Engineer: The target is a probable bacterial acetyltransferase, and the site is a patch of helices and loops. The binder is a 64-residue minibinder.

Target sequence: MWPVPPTPEPHSVHSLDIETPRLLLHPLQESDAPFILELVNEPAFLANIGDKDVHDLAGARNYIEKGPQASYRQHGHGLLMVALRDNGEPVGICGLVKRDSLPYPDIGYAFLQRHWGRGYASEAGAACLEHGRNALGIICVVGITAPHNQGSIRVLEKLGLVYDRTLDLPGIDGPSLYFVPSGSEPG

Starting binder: MEEEIAEGYRELQELYKRHPDNPEVEELILDFIRALAEYYYGGGDERPIREAIARIREYIRRLQ

Folding the sequences together gives this model.
Amino acid sequence: MWPVPPTPEPHSVHSLDIETPRLLLHPLQESDAPFILELVNEPAFLANIGDKDVHDLAGARNYIEKGPQASYRQHGHGLLMVALRDNGEPVGICGLVKRDSLPYPDIGYAFLQRHWGRGYASEAGAACLEHGRNALGIICVVGITAPHNQGSIRVLEKLGLVYDRTLDLPGIDGPSLYFVPSGSEPG
Amino acid sequence: MEEEIAEGYRELQELYKRHPDNPEVEELILDFIRALAEYYYGGGDERPIREAIARIREYIRRLQ
């Protein structure tokens, strides 16, 4: 049933829109640079993800253009803006990320710390996985996270992924835990 | 306060969309981000957020 859209046009920005009971997910636009600047400079973001190249609005615009927007063009998916359905407040980002270093897309997410503990990451992540399967034909999605990021580990587990191994990935400081789909996961 | 914050984000997004290289708009955005951090991670004072939103709205009025 949900989502049950008509077949979108291949290059339509709206073909990436996802709704959940509490959230709206939309492609990132350059006008989202203020939110991106806030998000990527939060202490929790720096500690758990570690992105130090976005220091001003021009940098945030560049991040959006060269990251998510390039990914939408190249792969038909990428990190989406996540906003509250009720009032439109931006709360985070979530989406399927394709890295050259991994054979499958990974589910990525980052939320403002003040919005943690409400199940938004799990809700958005599940919707992204379902959209990937139903609209994009993506049946295998993996997860990566820092070993100390217990919140992210729990989200990946709620999404039905299981720990597989620890990896060193290009562009990421320190080891990454690698999670893969379970075959017949009891939950 | 939550509805006011959501409106603040929306208004800043529109200002930035129309004026992406304007230093005054950038200052409004940075002030808003700082006010949010002080409220949620500092002492919980709502006045800086309300003042930041008021400055955004006043700036929007002057452009019209």
């Amino acid at each position: 049933m949900w989502p049950v859209p008509p077949t979108p046009e291949p290059h339509s920005v709206h073909s990436l829109d996802i709704e959940t009971p509490r959230l709206l997910l939309h492609p990132l636009q350059e006008s989202d640079a203020p939110f991106i600047l806030e998000l990527v400079n939060e202490p929790a973001f720096l500690a758990n993800i570690g992105d130090k190249d976005v220091h001003d609005l021009a940098g945030a615009r560049n991040y959006i253009e060269k990251g998510p927007q390039a990914s939408y063009r190249q792969h038909g998916h990428g990190l989406l803006m996540v906003a509250l359905r009720d009032n439109g407040e931006p709360v985070g980002i979530c989406g399927l990320v394709k890295r050259d270093s991994l054979p499958y897309p990974d589910i990525g997410y980052a939320f403002l710390q003040r919005h943690w503990g409400r199940g938004y990451a799990s809700e958005a992540g599940a919707a992204c996985l379902e959209h990937g399967r139903n609209a994009l034909g993506i049946i295998c999605v993996v997860g990566i996270t820092a070993p100390h990021n217990q919140g992210s580990i729990r989200v990946l587990e709620k999404l039905g992924l299981v720990y597989d191994r620890t990896l060193d990935l290009p562009g990421i400081d320190g080891p990454s835990l690698y999670f893969v789909p379970s075959g017949s996961e009891p939950g | 306060m939550e509805e006011e914050i959501a409106e603040g984000y929306r208004e800043l997004q529109e200002l930035y969309k129309r004026h992406p290289d304007n230093p005054e708009v950038e200052e409004l955005i940075l002030d808003f981000i700082r006010a949010l951090a002080e409220y949620y991670y500092g002492g919980g004072d709502e006045r800086p957020i309300r003042e930041a939103i008021a400055r955004i709205r006043e700036y929007i009025r002057r452009l019209q």

Analyst: The binder's first helix sets Y9 against target E38, E89 and P90, and Y16 against target A33, P34 and L57. Its second helix covers target P34, L37 and L57 with I29 and I33. All structures and binding effects here are computed, and would take experiments to confirm.

Engineer: What comes of K to A at position 17, E to R at 26 and I to V at 29?

Analyst: Predicted affinity is far lower. Originally, K17 touches target S31, while E26 and I29 share target L57. Shortening two side chains may weaken that packing, but the variant has no reliable placement to inspect.

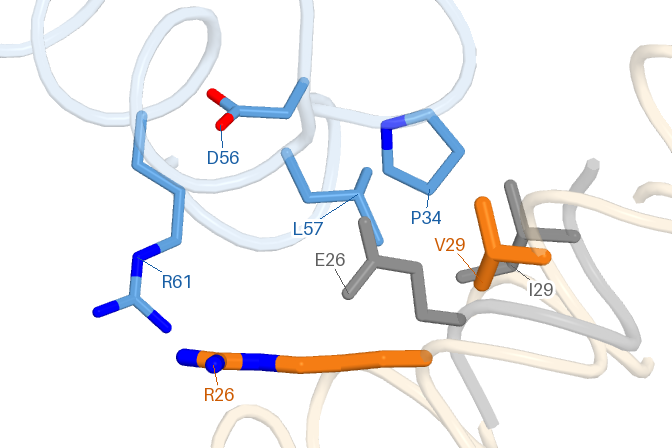
I to V at 29 and E to R at 26 near target P34 and L57, with old side chains gray, new ones orange and target residues blue. These views use one predicted model apiece and draw its polar contacts as dashes; the discussion ignores those that don't recur across predictions.

Engineer: And K to R at position 17, E to R at 26 and I to Y at 33?

Analyst: Computed binding goes down sharply from the start. I33 rests on target L37 and E38, where tyrosine may be too bulky, though the new contacts are uncertain and either arginine could contribute.

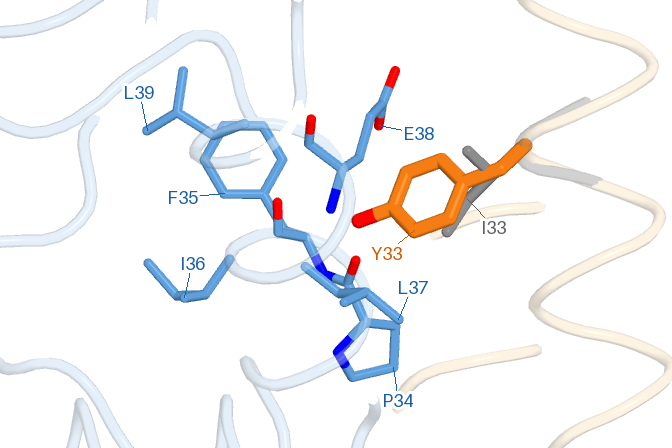
I to Y at 33, overlaid on the earlier pose, near target L37 and E38.

Engineer: What about Q to M at position 13 and I to V at 60?

Analyst: Predicted affinity is higher, making this the best design so far. In the first helix, Q13 touches target S31 and hydrogen-bonds to D32; methionine instead lies against target D32, P34 and F35. That nonpolar contact may outweigh losses such as binder P20's backbone hydrogen bond to target R61. Position 60, in the third helix, makes no steady target contact, but its share cannot be separated.

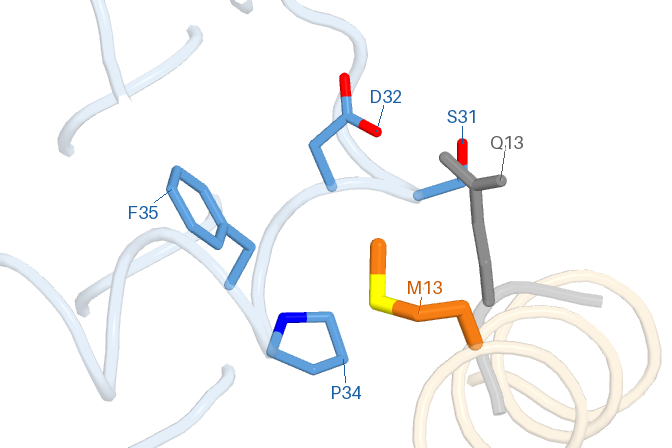
Q to M at 13 beside target S31, D32, P34 and F35.

Engineer: Keeping both, how does M to R at position 13 fare with P to S at 20 and I to F at 29?

Analyst: Computed binding goes far down, with no dependable pose. M13 and I29 both meet target P34, so charge and bulk may disturb that nonpolar patch. P20, in a loop, only grazes target R61.

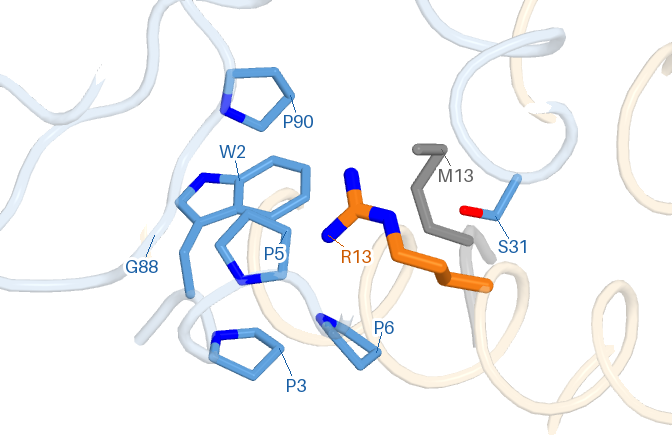
M to R at 13, with target W2, S31 and P90.

Engineer: Suppose the step is A to H at position 6 and Y to E at 40?

Analyst: Predicted affinity is much lower. In the first helix, histidine hydrogen-bonds to target N87 and E89, where alanine only brushes E89. In the second, glutamate replaces Y40's packing against target R114 with a salt bridge, but sits near target E38 and E42. Repulsion between these acids may outweigh the new bonds.

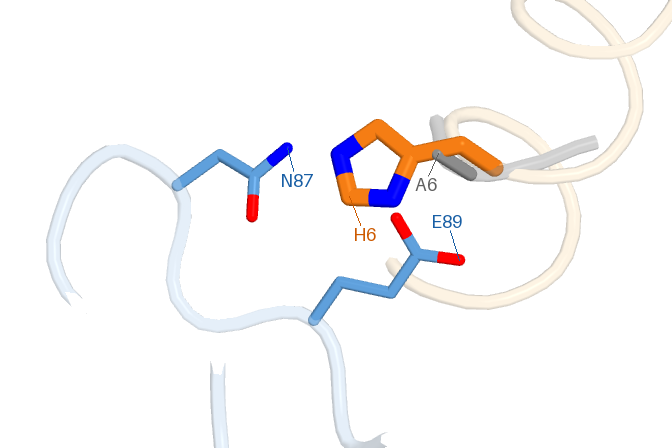
A to H at 6 beside target N87 and E89.

Engineer: What happens with I to Y at position 33 and Y to D at 40?

Analyst: Computed binding goes down steeply, and the binder's placement is unclear. The substitutions alter packing against target L37, E38 and R114, plausibly crowding one spot while bringing an acid near other acids.

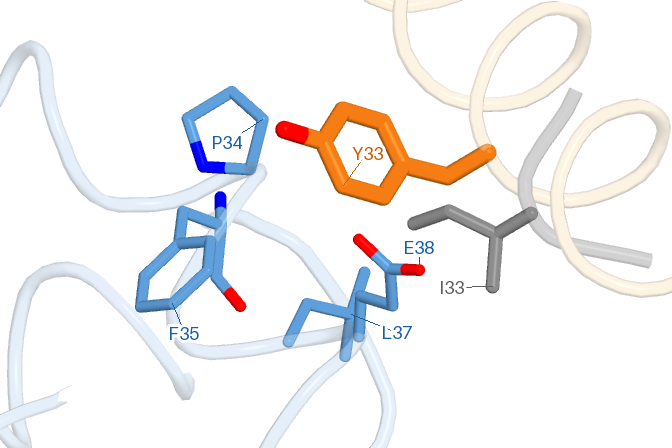
I to Y at 33, with target P34, L37 and E38.

Engineer: How about M to S at position 13, E to R at 27 and I to L at 49?

Analyst: Computed binding goes up, and all three carry forward. Serine trades methionine's packing for a hydrogen bond to the backbone of target S31. Binder A6 gains contact with target N87, and binder Y9 gains contact with target E89 and a hydrogen bond to R114. The smaller residue may let the first helix settle better. Positions 27 and 49, in the second and third helices, lack steady target contacts but could help indirectly.

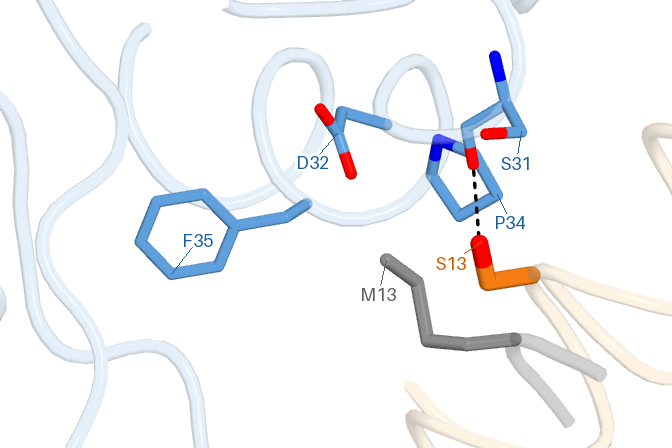
M to S at 13 beside target S31, D32 and P34.

Engineer: From there, what of S to Y at position 13 and Y to F at 41?

Analyst: Predicted affinity is far lower, and no clear pose emerges. S13 bonds to target S31, and Y41, in the second helix, to target E42 and the R114 backbone. Phenylalanine lacks the hydroxyl for such bonds, and tyrosine may not fit in serine's place.

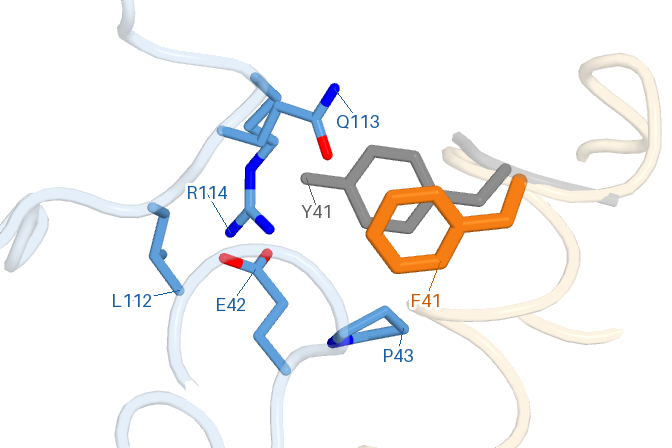
Y to F at 41, overlaid on the earlier pose, near target E42, Q113 and R114.

Engineer: And P to L at position 20 with L to K at 36?

Analyst: Computed binding goes down. Both original residues only skim the target. L20 now lies against target E30 and R61, while K36, in the second helix, forms a salt bridge with target E38 but approaches positive R114. Repulsion, or losing proline's stiffness in the loop, may cancel the gains.

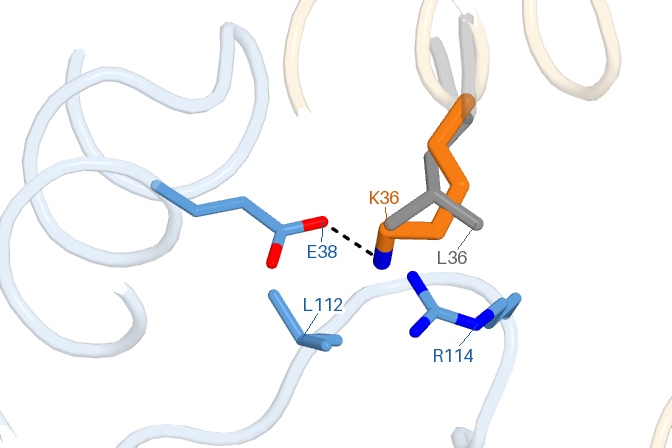
L to K at 36 beside target E38, L112 and R114.

Engineer: What follows from Y to F at position 9, I to L at 29 and I to W at 33?

Analyst: Much lower predicted affinity, without a trustworthy pose. Phenylalanine cannot make Y9's hydrogen bonds to target E38 and R114, and replacing both isoleucines may spoil the fit over target P34, L37 and L57.

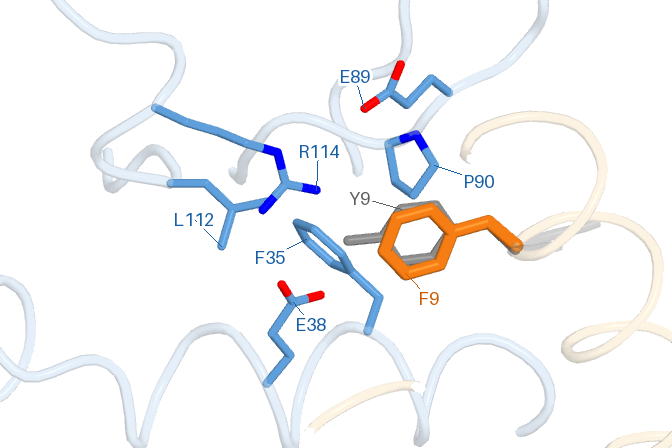
Y to F at 9, overlaid on the earlier pose, near target F35, E38 and R114.

Engineer: Take L to M at position 12, L to Y at 36 and Y to F at 40. What then?

Analyst: Computed binding goes down a long way. In the first helix, M12 presses on target P34, which leucine hardly reaches. F40 keeps contact with target R114, and Y36 meets target E38 and hydrogen-bonds to R114. However, binder Y9 loses its bond to R114 and its contact with target E89, so Y36 may be displacing a more useful partner.

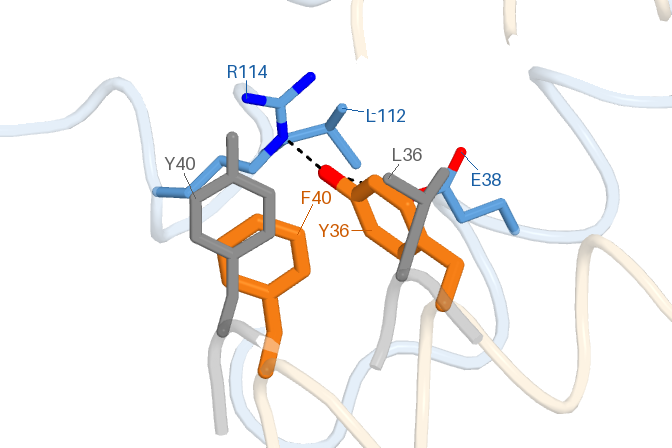
L to Y at 36 and Y to F at 40 beside target E38 and R114.

Engineer: How do A to R at position 6 and I to F at 33 do?

Analyst: Predicted affinity is far lower. A6 fits against target N87 and E89, and I33 against target L37 and E38. Both replacements may be too large, though their contacts are unresolved.

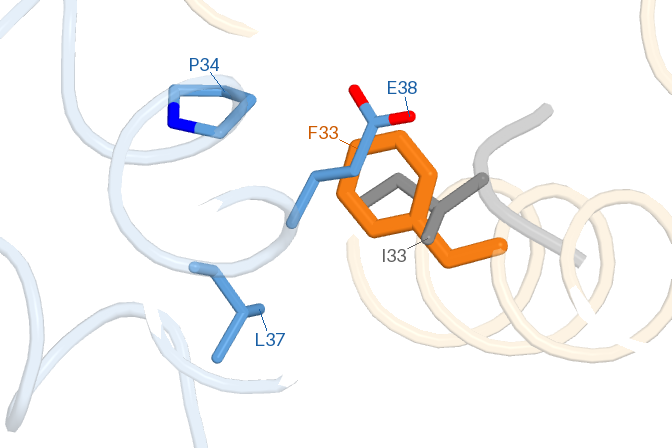
I to F at 33, with target P34, L37 and E38.

Engineer: What about L to F at position 12, I to Q at 29 and Y to K at 41?

Analyst: Computed binding goes down heavily, leaving the pose in doubt. Glutamine brings a polar group to where I29 covers target P34 and L57, F12 adds bulk nearby, and lysine may not reproduce Y41's hydrogen bonds. Any of these could matter.

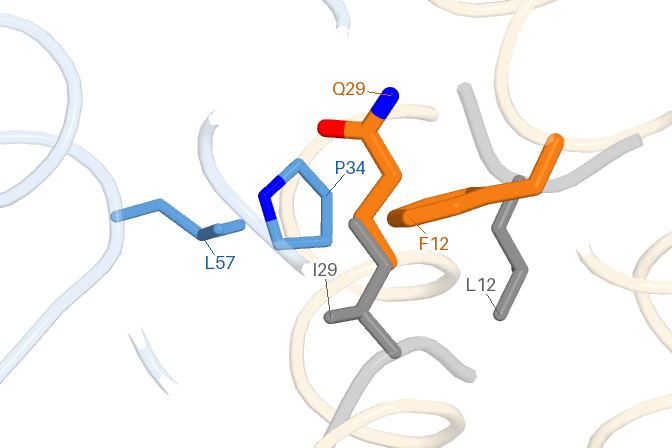
I to Q at 29 and L to F at 12, with target P34 and L57.

Engineer: And A to M at position 6, R to Q at 10 and L to V at 30?

Analyst: This step leaves predicted affinity much lower and the placement uncertain. Methionine may crowd A6's spot by target N87 and E89. R10 and L30 only graze target N87 and L37 respectively, so their contacts explain little.

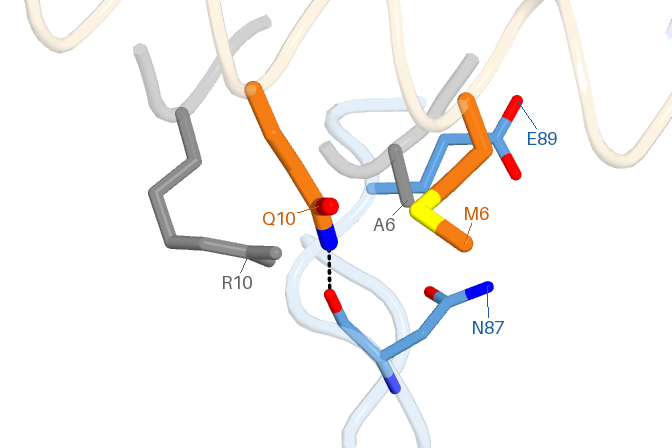
A to M at 6 and R to Q at 10, with target N87 and E89.

Engineer: What does Y to F at position 9 do alongside I to M at 33?

Analyst: Computed binding goes far down, with no settled pose. Losing the hydroxyl that bonds to target E38 and R114 is again a possible cause, as is a more flexible side chain against target L37.

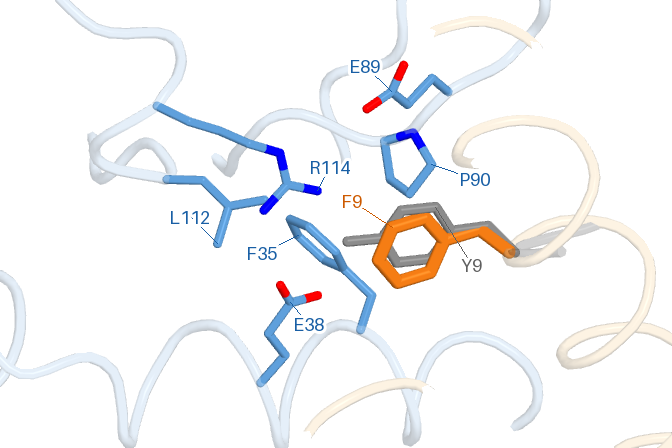
Y to F at 9, superimposed on the earlier pose, near target E38, P90 and R114.

Engineer: How about A to N at position 6, Y to M at 16 and I to F at 29?

Analyst: Predicted affinity is far lower. Methionine gives up Y16's ring over target P34 and L57 and its hydrogen bond to target R61, while the other substitutions enlarge residues already in contact. With the new arrangement uncertain, none can be singled out.

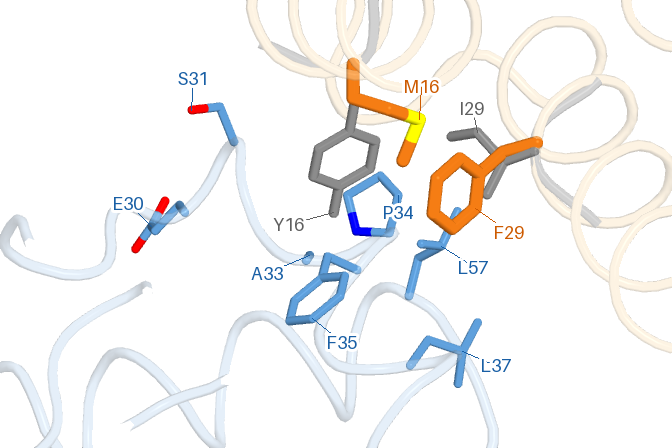
Y to M at 16 and I to F at 29, overlaid on the earlier pose, near target A33, P34 and L57.

Engineer: Which design is best overall?

Analyst: The one from the seventh step, with far higher predicted affinity than the start. It carries Q to S at position 13, E to R at 27, I to L at 49 and I to V at 60.

Final binder: MEEEIAEGYRELSELYKRHPDNPEVERLILDFIRALAEYYYGGGDERPLREAIARIREYVRRLQ

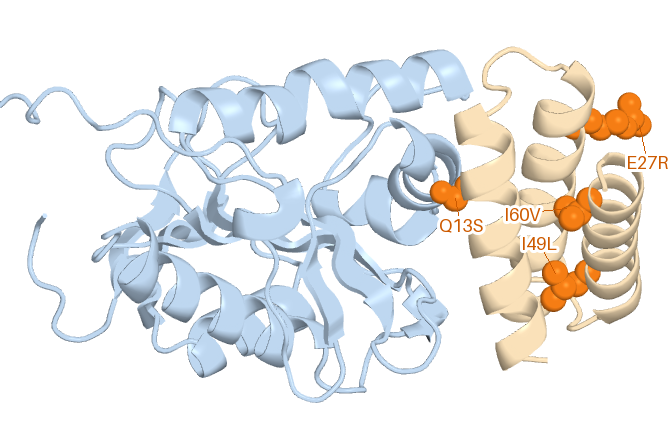
The final complex, with the target pale blue, the binder pale orange and side chains that differ from the start as orange spheres.

Engineer: So what does this target want from a binder?

Analyst: Substitutions always come in groups here, so single-position preferences are inferences. The predictions favor binder tyrosines that both pack and hydrogen-bond: Y9 at target E38 and R114, Y16 at target P34 and R61, and Y41 at target E42. They favor isoleucines at 29 and 33 over the nonpolar patch, tyrosine at 40, a small alanine at 6, and serine at 13, where methionine also appears tolerated. They disfavor designs with aromatic rings at 29 or 33, larger residues at 6, arginine or tyrosine at 13, missing hydroxyls at 9 or 41, or charges at 36 and 40, where the target's acidic and basic groups lie side by side.